# Nanobody substitutions against an ESAT-6-like protein

The target is an ESAT-6-like protein from Chloroflexota.

Target sequence (possibly one domain of the protein): MTTLHMEVETARNTQNTMNNTSQQLTSMVQGMTSSVNGLQPAWMGNSATEFFGVYDQWRGQMTQLLDQLNQMNQKLSTEINEWEQMASKLA

Starting nanobody, numbered sequentially rather than by an antibody scheme: EVKLVESGGGLVQPGGSLRLSCAASGSLSSLSEVGWYRQTPGKQRDLVADILSSGSTYYGDSVKGRFTISRDNTKNTVYLQMNSLKPEDTAVYYCYGLDSNANFYWGQGTQVTVSS

A model of the two together, with the target as the first chain:
Amino acid sequence: MTTLHMEVETARNTQNTMNNTSQQLTSMVQGMTSSVNGLQPAWMGNSATEFFGVYDQWRGQMTQLLDQLNQMNQKLSTEINEWEQMASKLA
Amino acid sequence: EVKLVESGGGLVQPGGSLRLSCAASGSLSSLSEVGWYRQTPGKQRDLVADILSSGSTYYGDSVKGRFTISRDNTKNTVYLQMNSLKPEDTAVYYCYGLDSNANFYWGQGTQVTVSS
């Protein structure tokens, strides 16, 4: 009982950290995109084309990773709820 | 919860135009960001365009000047006007949305093929 309770509490703390981190990272990418957009009107030529090409690819990769993190956070939430329900049934 | 459904894809000749639509089942105004990504087989998704709730837009460099993103909250729809299409624009185009809790919503994708 005590060991299971401690594992659930630790898992909830981890879940909160991962959810908060996911929200912060997502906001940072949005802010970064807004800043990069500020460069586009002022920067032209082949070097600008290469920079924005890399940024566009990076943004696509980052969005995919952040979506995966969000899915992992949702799965962790589901698993923790199942652990809590199993513990209540074994009592 | 928001569901997104794309339409308007198809086959078009180089230099042609298409208008993609992304209909939202929930309130589009609940999303902090909506936009379009595209993916060719074997490659990562590339950012095409997005529009923030503030109205700010961003366009990928390869589509800037040719594509225009807009949103109509009264119709719960995001549009992508694609002009001067090139073979390099051939891809599956995905509508996406992002809410304030970092939840992502993706459409199923619509194929755009630019070929003579």
């Amino acid at each position: 009982m005590t060991t299971l309770h401690m594992e659930v509490e630790t898992a909830r703390n981890t879940q909160n950290t991962m959810n908060n981190t996911s929200q912060q990272l997502t906001s940072m990418v949005q802010g970064m995109t807004s800043s990069v957009n500020g460069l586009q009107p002022a920067w032209m030529g082949n070097s600008a084309t290469e920079f924005f090409g890399v940024y566009d690819q990076w943004r696509g990769q980052m969005t995919q990773l952040l979506d995966q993190l969000n899915q992992m956070n949702q799965k962790l939430s589901t698993e923790i709820n199942e652990w809590e329900q199993m513990a209540s049934k074994l009592a | 919860e928001v569901k997104l459904v794309e339409s308007g894809g198809g086959l078009v000749q180089p230099g042609g135009s298409l208008r993609l639509s992304c209909a939202a089942s929930g309130s589009l105004s609940s999303l902090s960001e909506v936009g379009w990504y595209r993916q060719t087989p074997g490659k990562q998704r590339d950012l095409v365009a997005d529009i923030l709730s503030s109205g700010s837009t961003y366009y990928g460099d390869s589509v800037k000047g040719r594509f225009t993103i807009s949103r109509d909250n009264t119709k719960n729809t995001v549009y992508l006007q694609m002009n001067s299409l090139k073979p390099e624009d051939t891809a599956v185009y995905y509508c996406y949305g992002l809410d304030s809790n970092a939840n992502f919503y993706w459409g199923q994708g619509t194929q755009v093929t630019v070929s003579s």

Every structure and binding effect here is a computer prediction, not a measurement.

## 1. E33K/Y58I/Y59L

The binder's E33 hydrogen-bonds to target Q30 and forms a salt bridge with target R59. In CDR2, Y58 lies against target T33, V36, N37, Q40 and Y55 and hydrogen-bonds to D56, while binder Y59 has a backbone hydrogen bond with target Q40.

Owing to these substitutions, the complex is predicted to weaken sharply. No reliable pose emerges, plausibly because lysine repels R59 and isoleucine cannot replace the broad tyrosine ring. The starting sequence remains the working design.

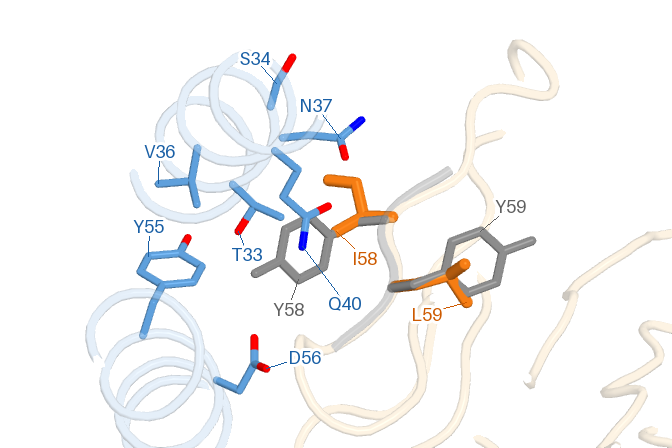
Y58I/Y59L laid onto the earlier pose near target T33, Q40 and D56, with old side chains gray, new ones orange and target residues blue. Only one of the repeated predictions is pictured each time, with dashes for its possible hydrogen bonds; the text goes by what most predictions agree on, which may be fewer bonds.

## 2. A102L/F104G

In CDR3, A102 rests against target Q23 and T26, and F104 covers target T63, L66 and D67.

The predicted binding outlook is strongly negative. The mutant cannot be placed with confidence and is dropped. Glycine probably leaves a hollow where the ring sat, and leucine may crowd the alanine's spot.

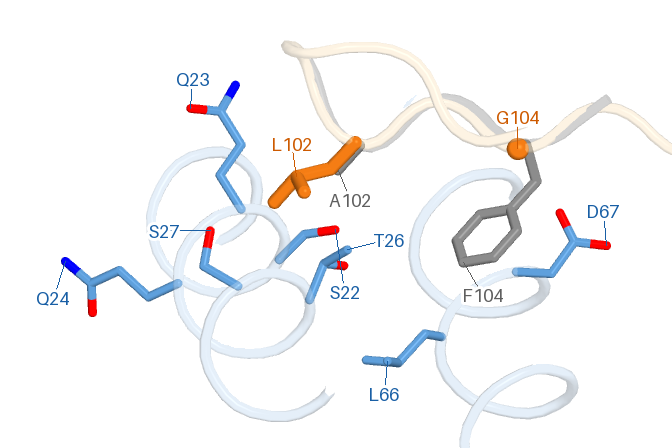
A102L/F104G overlaid on the earlier pose, near target Q23, T26, L66 and D67.

## 3. N101D/N103G/F104L

Binder N101 grazes target Q23, N103 grazes target N70 and Q74, and F104 sits on target T63, L66 and D67.

This set likely disfavors complex formation by a wide margin in the model, and it is not kept. There are no trustworthy new contacts to inspect. An added charge or a glycine-loosened loop could be responsible, so the leucine cannot be judged separately.

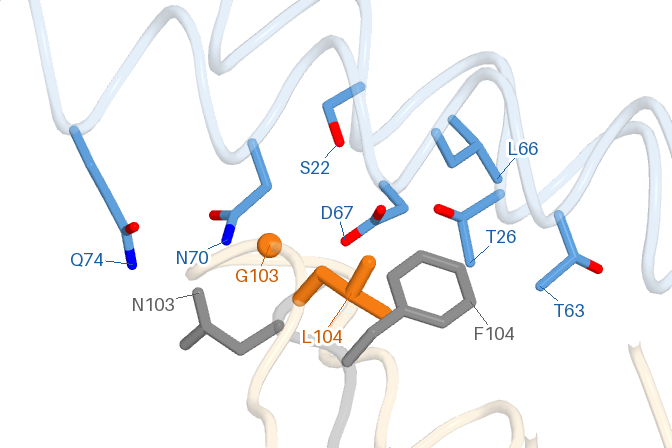
F104L/N103G with target T63, L66, D67, N70 and Q74.

## 4. L98S/A102P/F104R

Binder L98 and A102 both touch target T26, with A102 also reaching Q23. Binder F104 occupies the patch around target L66.

On a quick pass, the trio seems to hurt predicted binding badly. No convincing complex forms. Serine and arginine presumably give up nonpolar packing, while proline may distort CDR3.

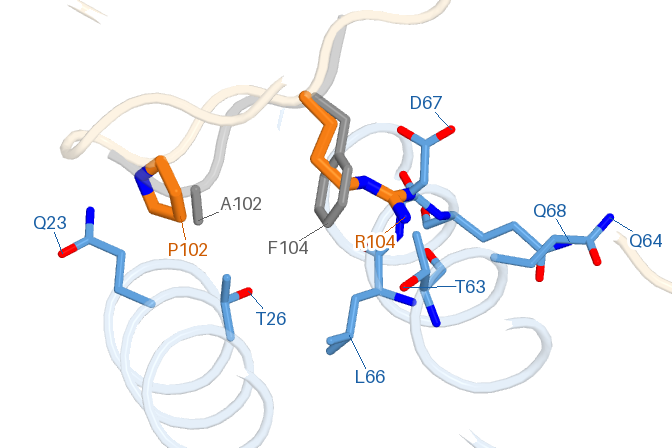
F104R/A102P placed on the earlier pose, near target Q23, T26, L66 and D67.

## 5. E33K/T57P

Binder E33 engages target Q30 and R59, and binder T57 makes a backbone hydrogen bond with target N37.

With this pair, the modelled complex weakens greatly and has no settled pose. Lysine would put a positive charge beside R59, and proline could disturb the CDR2 backbone. Either might be enough.

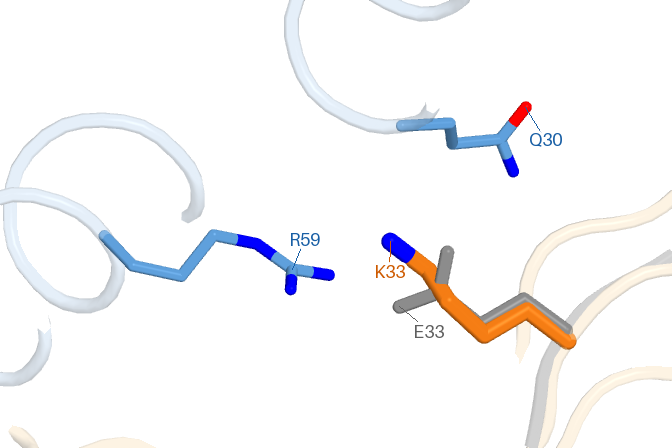
E33K on the earlier pose, beside target Q30 and R59.

## 6. T57E/Y58D

Binder T57 has its backbone bond with target N37, while Y58 spans the target surface from T33 across to Y55 and D56.

The computed outlook for binding is very negative. The new geometry is uncertain, but aspartate would remove the ring's packing and bring a negative charge near target D56, which the added glutamate may aggravate.

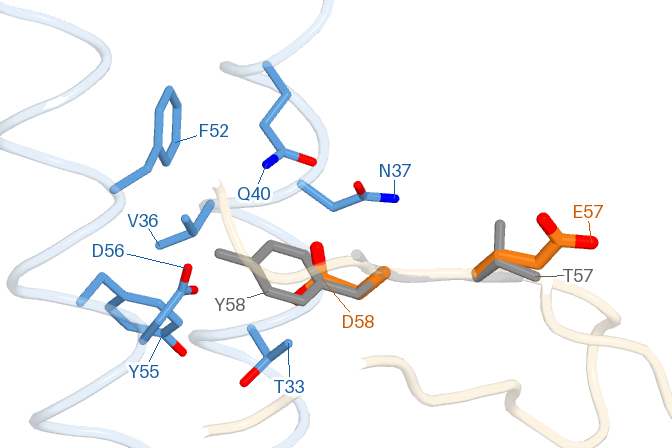
Y58D/T57E superimposed on the earlier pose, near target N37, Q40, Y55 and D56.

## 7. Y58T/A102T/F104T

Three binder positions become threonine: Y58, which contacts the target around T33 and Y55; A102, at target Q23 and T26; and F104, around target L66.

The combination is predicted to strongly disfavor complex formation, and no dependable pose results. Threonine is probably too short to stand in for either ring, so both loops could lose their footing at once.

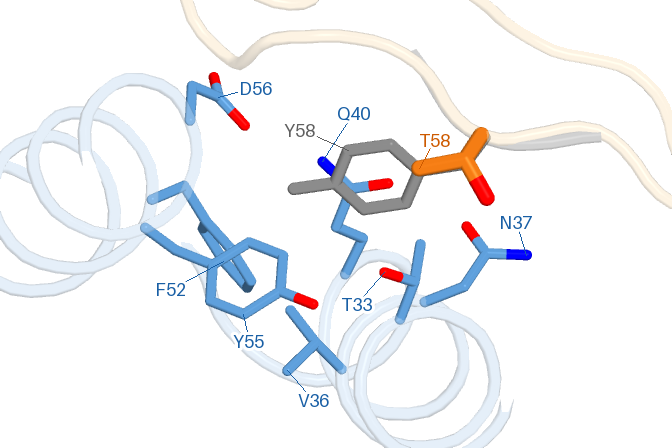
Y58T on the earlier pose, with target T33, V36, Y55 and D56.

## 8. N103L/F104R

Binder N103 only brushes target N70 and Q74, whereas F104 presses against target T63, L66 and D67.

At a glance, this pair seems to hurt modelled binding severely, leaving no clear pose. Arginine might look like a partner for D67, but both mutants carrying it fare poorly, suggesting that its charge is unwelcome beside L66.

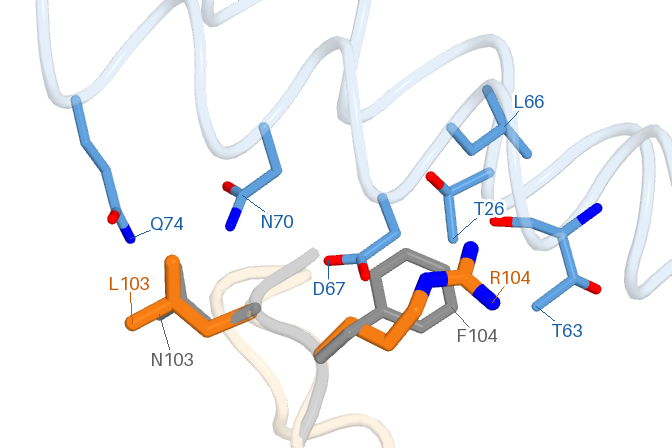
F104R/N103L laid over the earlier pose, near target L66, D67, N70 and Q74.

## 9. L98D/A102Q

Binder L98 leans on target T26, and A102 on target Q23 and T26.

Owing to these polar replacements, the predicted complex weakens drastically. Its contacts cannot be assigned. Burying aspartate without a partner is generally costly, and glutamine may need more room than alanine leaves.

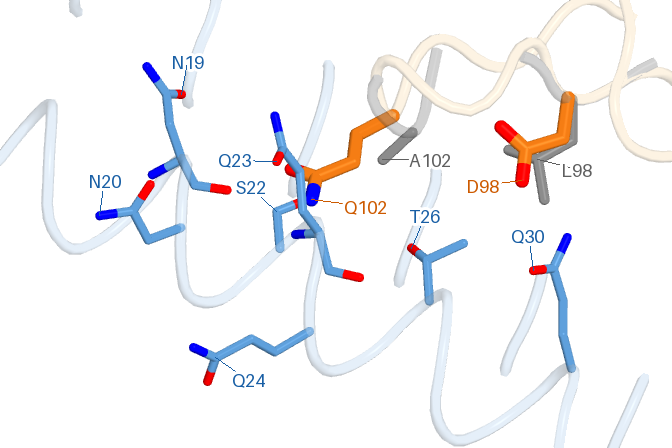
A102Q/L98D on the earlier pose, with target S22, Q23 and T26.

## 10. A102F/F104Y

Binder A102, against target Q23 and T26, gains a ring. Binder F104, against target T63, L66 and D67, gains a hydroxyl.

The expected binding outlook is strongly negative, with no credible pose. Every mutant altering A102 has done poorly, hinting at a tight space, though the hydroxyl could also be at fault.

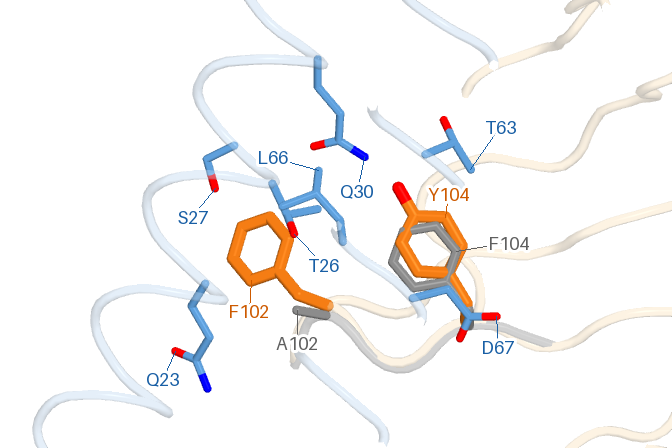
F104Y/A102F overlaid on the earlier pose, near target Q23, T26, T63 and L66.

## 11. Y58E/L98I/N103R

Binder Y58 packs around target T33 and Y55 and hydrogen-bonds to D56. In CDR3, L98 touches target T26, and N103 skims target N70 and Q74.

These substitutions likely disfavor complex formation heavily, according to the prediction. The pose is unresolved. Trading the ring for an acid near D56 is a plausible cause, although nothing isolates it. The working design is still the original.

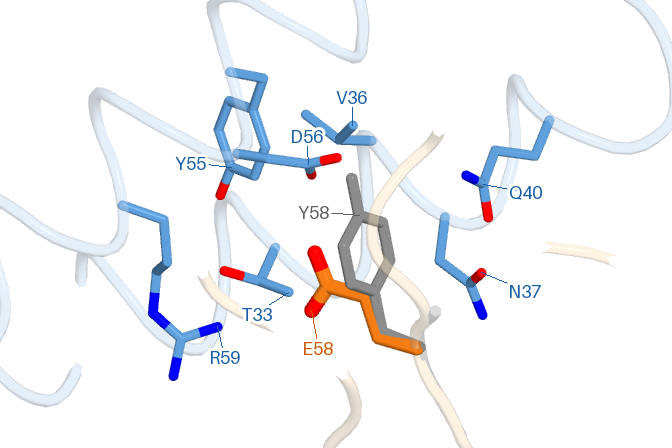
Y58E placed on the earlier pose, near target T33, Y55, D56 and R59.

## 12. L52F/N103L/F104L

Binder L52 has no consistent target contact. N103 lightly touches target N70 and Q74, and F104 lies on target T63, L66 and D67.

On a quick pass, this set seems to help predicted binding, and it becomes the working design. Binder F52 now reaches target T33, while L103 only grazes target N70. L104 keeps target T63 and D67 and adds a backbone hydrogen bond with N70. Framework Y37 also gains a hydrogen bond to the backbone of target R59.

The larger residue at 52 may fill unused space, but credit belongs to the set. Position 104 evidently needs no ring here, which casts suspicion on N101D/N103G in mutant 3.

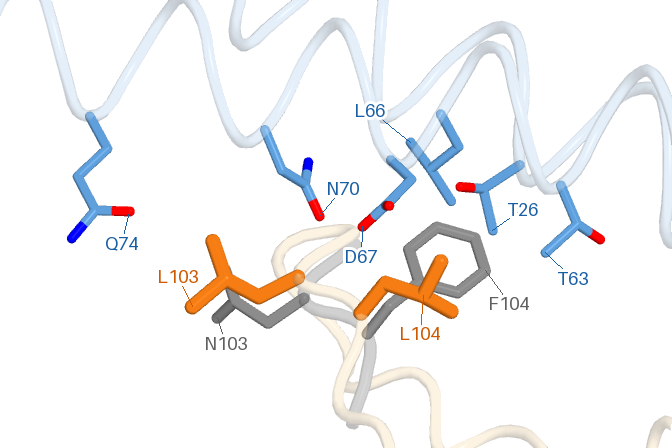
F104L/N103L with target T63, L66, D67 and N70.

## 13. T57N/Y59E/N101Q

Binder T57 has a backbone hydrogen bond with target N37. Binder Y59 and N101 make glancing contact with target Q40 and Q23, respectively.

With these substitutions, the computed complex weakens, so they are discarded. N57 and Q101 preserve the old contacts, but E59 loses touch with Q40. So faint a contact hardly explains the drop, and the new charge or lost support for CDR2 may matter more.

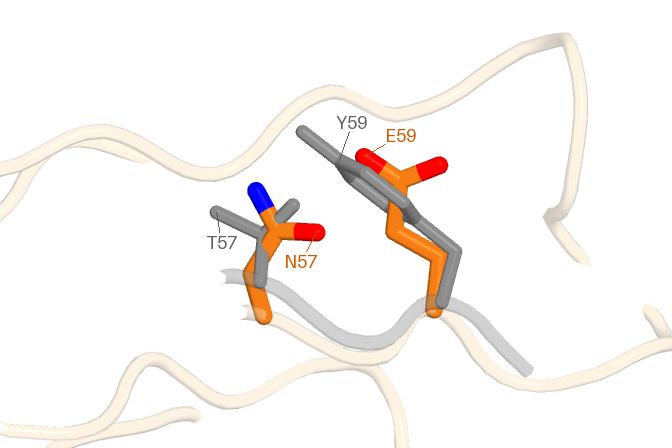
T57N/Y59E, with no target residue near enough to draw.

## 14. T57N/N101Q

This mutant leaves Y59 alone, changing only binder T57, bonded with target N37, and N101, beside target Q23.

The predicted binding outlook is roughly neutral, and the working design stays. Both contacts persist, as expected at 57 for a backbone interaction, although binder E33 loses its hydrogen bond to target Q30. The comparison points to Y59E as the liability in mutant 13.

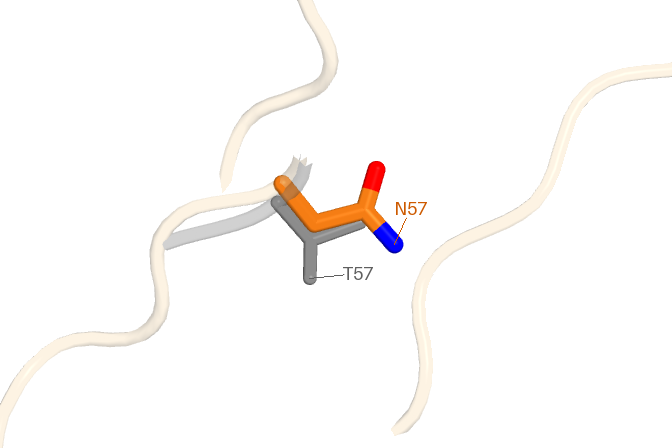
T57N, with no target residue within drawing range.

## 15. L98I/L103W

Binder L98 packs against target T26, while L103 just reaches target N70.

The pair likely favors complex formation in the model and is carried forward. I98 touches target L66 as well as T26, and W103 lies across target N70, N73 and Q74. Binder E33 gives up its bond to target Q30. Isoleucine's branching may fit better between the target's helices, and tryptophan offers a broader surface.

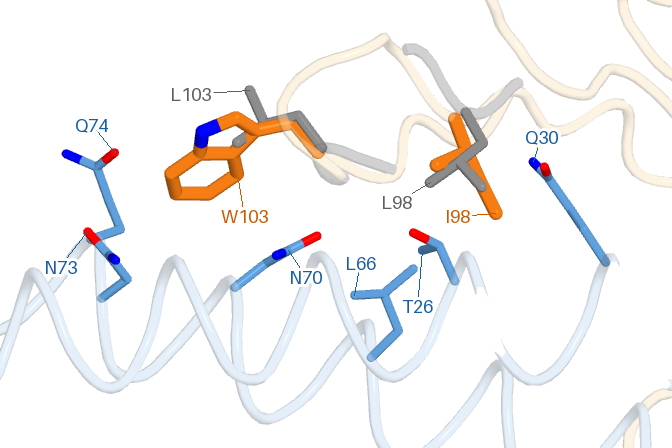
L98I/L103W with target T26, L66, N70, N73 and Q74.

## 16. T57N/W103L

Binder T57 holds its backbone bond with target N37, and W103 covers target N70, N73 and Q74.

At first look, this pair seems binding-neutral in the prediction, and it is not adopted. N57 keeps the bond, while L103 merely brushes N70. The tryptophan's extra contacts apparently add little, which indirectly suggests that L98I mattered more in mutant 15.

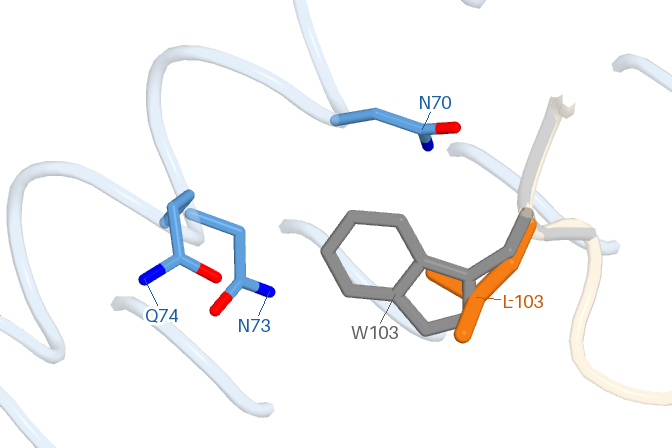
W103L beside target N70, N73 and Q74.

## 17. F52Y/Y58R/Y59N

Binder F52 rests on target Q30 and T33. Y58 meets target T33 and Y55 and hydrogen-bonds to D56, while binder Y59 skims target Q40.

Owing to these CDR2 substitutions, the complex is expected to weaken sharply. No reliable pose remains. Losing Y58 is a recurring suspect, though the other two substitutions may contribute.

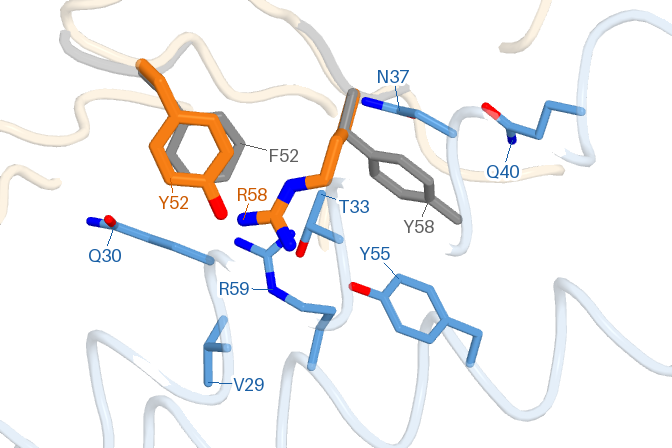
Y58R/F52Y laid onto the earlier pose, near target Q30, T33, Y55 and R59.

## 18. L28I/T57Y/N101Q

Binder L28 makes no lasting target contact, T57 has the backbone bond with target N37, and N101 grazes target Q23.

The computed binding outlook is positive, making this the working design. I28 stays off the target, Y57 retains the backbone bond, and Q101 lightly touches target N19 and Q23. Binder Y58 gains packing against target D56, while framework K64 loses its packing against target Q40. CDR2 may settle differently, but the contacts do not clearly explain the gain.

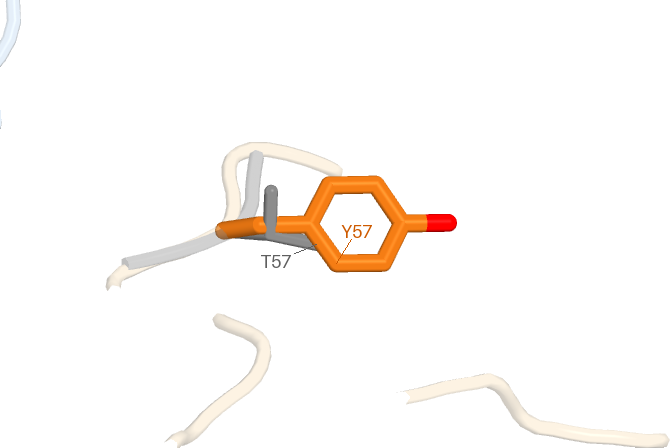
T57Y, with no target residue close enough to show.

## 19. S32L/D50W/Y58W

Binder S32 brushes target Q30, and D50 forms a salt bridge with target R59. Binder Y58 lies against target T33, Y55 and D56, hydrogen-bonding to the last.

This set is predicted to strongly disfavor complex formation and is dropped. It yields no trustworthy pose. D50W removes a charge partner of R59, Y58W removes the hydroxyl, and two bulky indoles probably crowd the interface.

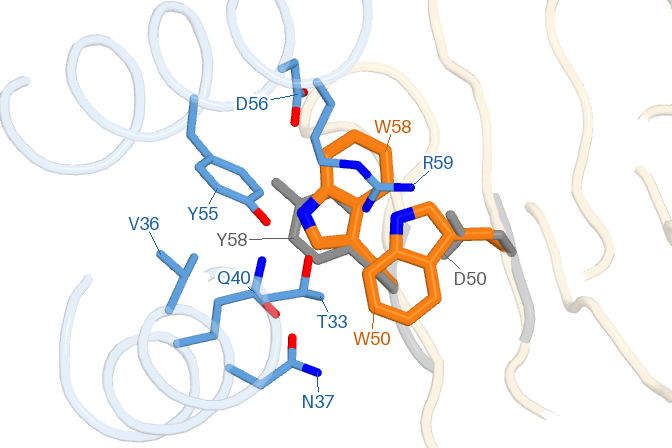
Y58W/D50W on the earlier pose, near target T33, Y55, D56 and R59.

## What this target wants from a binder

The best design overall is mutant 18, which carries L28I/L52F/T57Y/L98I/N101Q/N103W/F104L and is predicted to bind far better than the start.

Final sequence: EVKLVESGGGLVQPGGSLRLSCAASGSISSLSEVGWYRQTPGKQRDLVADIFSSGSYYYGDSVKGRFTISRDNTKNTVYLQMNSLKPEDTAVYYCYGIDSQAWLYWGQGTQVTVSS

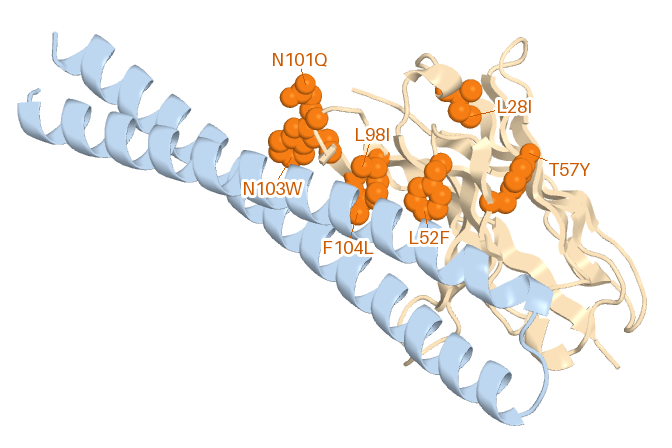
The whole final complex, with the target pale blue, the binder pale orange and side chains that differ from the start as orange spheres.

The predictions favor acidic binder residues at 33 and 50 to pair with target R59, supported by binder Y37, L47 and Y96. They also favor tyrosine at 58, against target T33, Y55 and D56. Every mutant replacing E33, D50 or Y58 fares far worse, though always alongside other substitutions. The framework contributes too, with D61 against target F52 and D56, and W106 against target T63 and D67.

Around that core, the favored combinations supply nonpolar packing: phenylalanine at binder 52 against target V29, Q30 and T33, isoleucine at 98 against target L66, and leucine at 104 against target L66 and D67. Binder 102 seems best left as alanine, while 57 and 103 accept quite different side chains.

The predictions argue against positive charge facing target R59, acids at binder 58 or 59, small polar residues at 98, and tiny or charged ones at 104.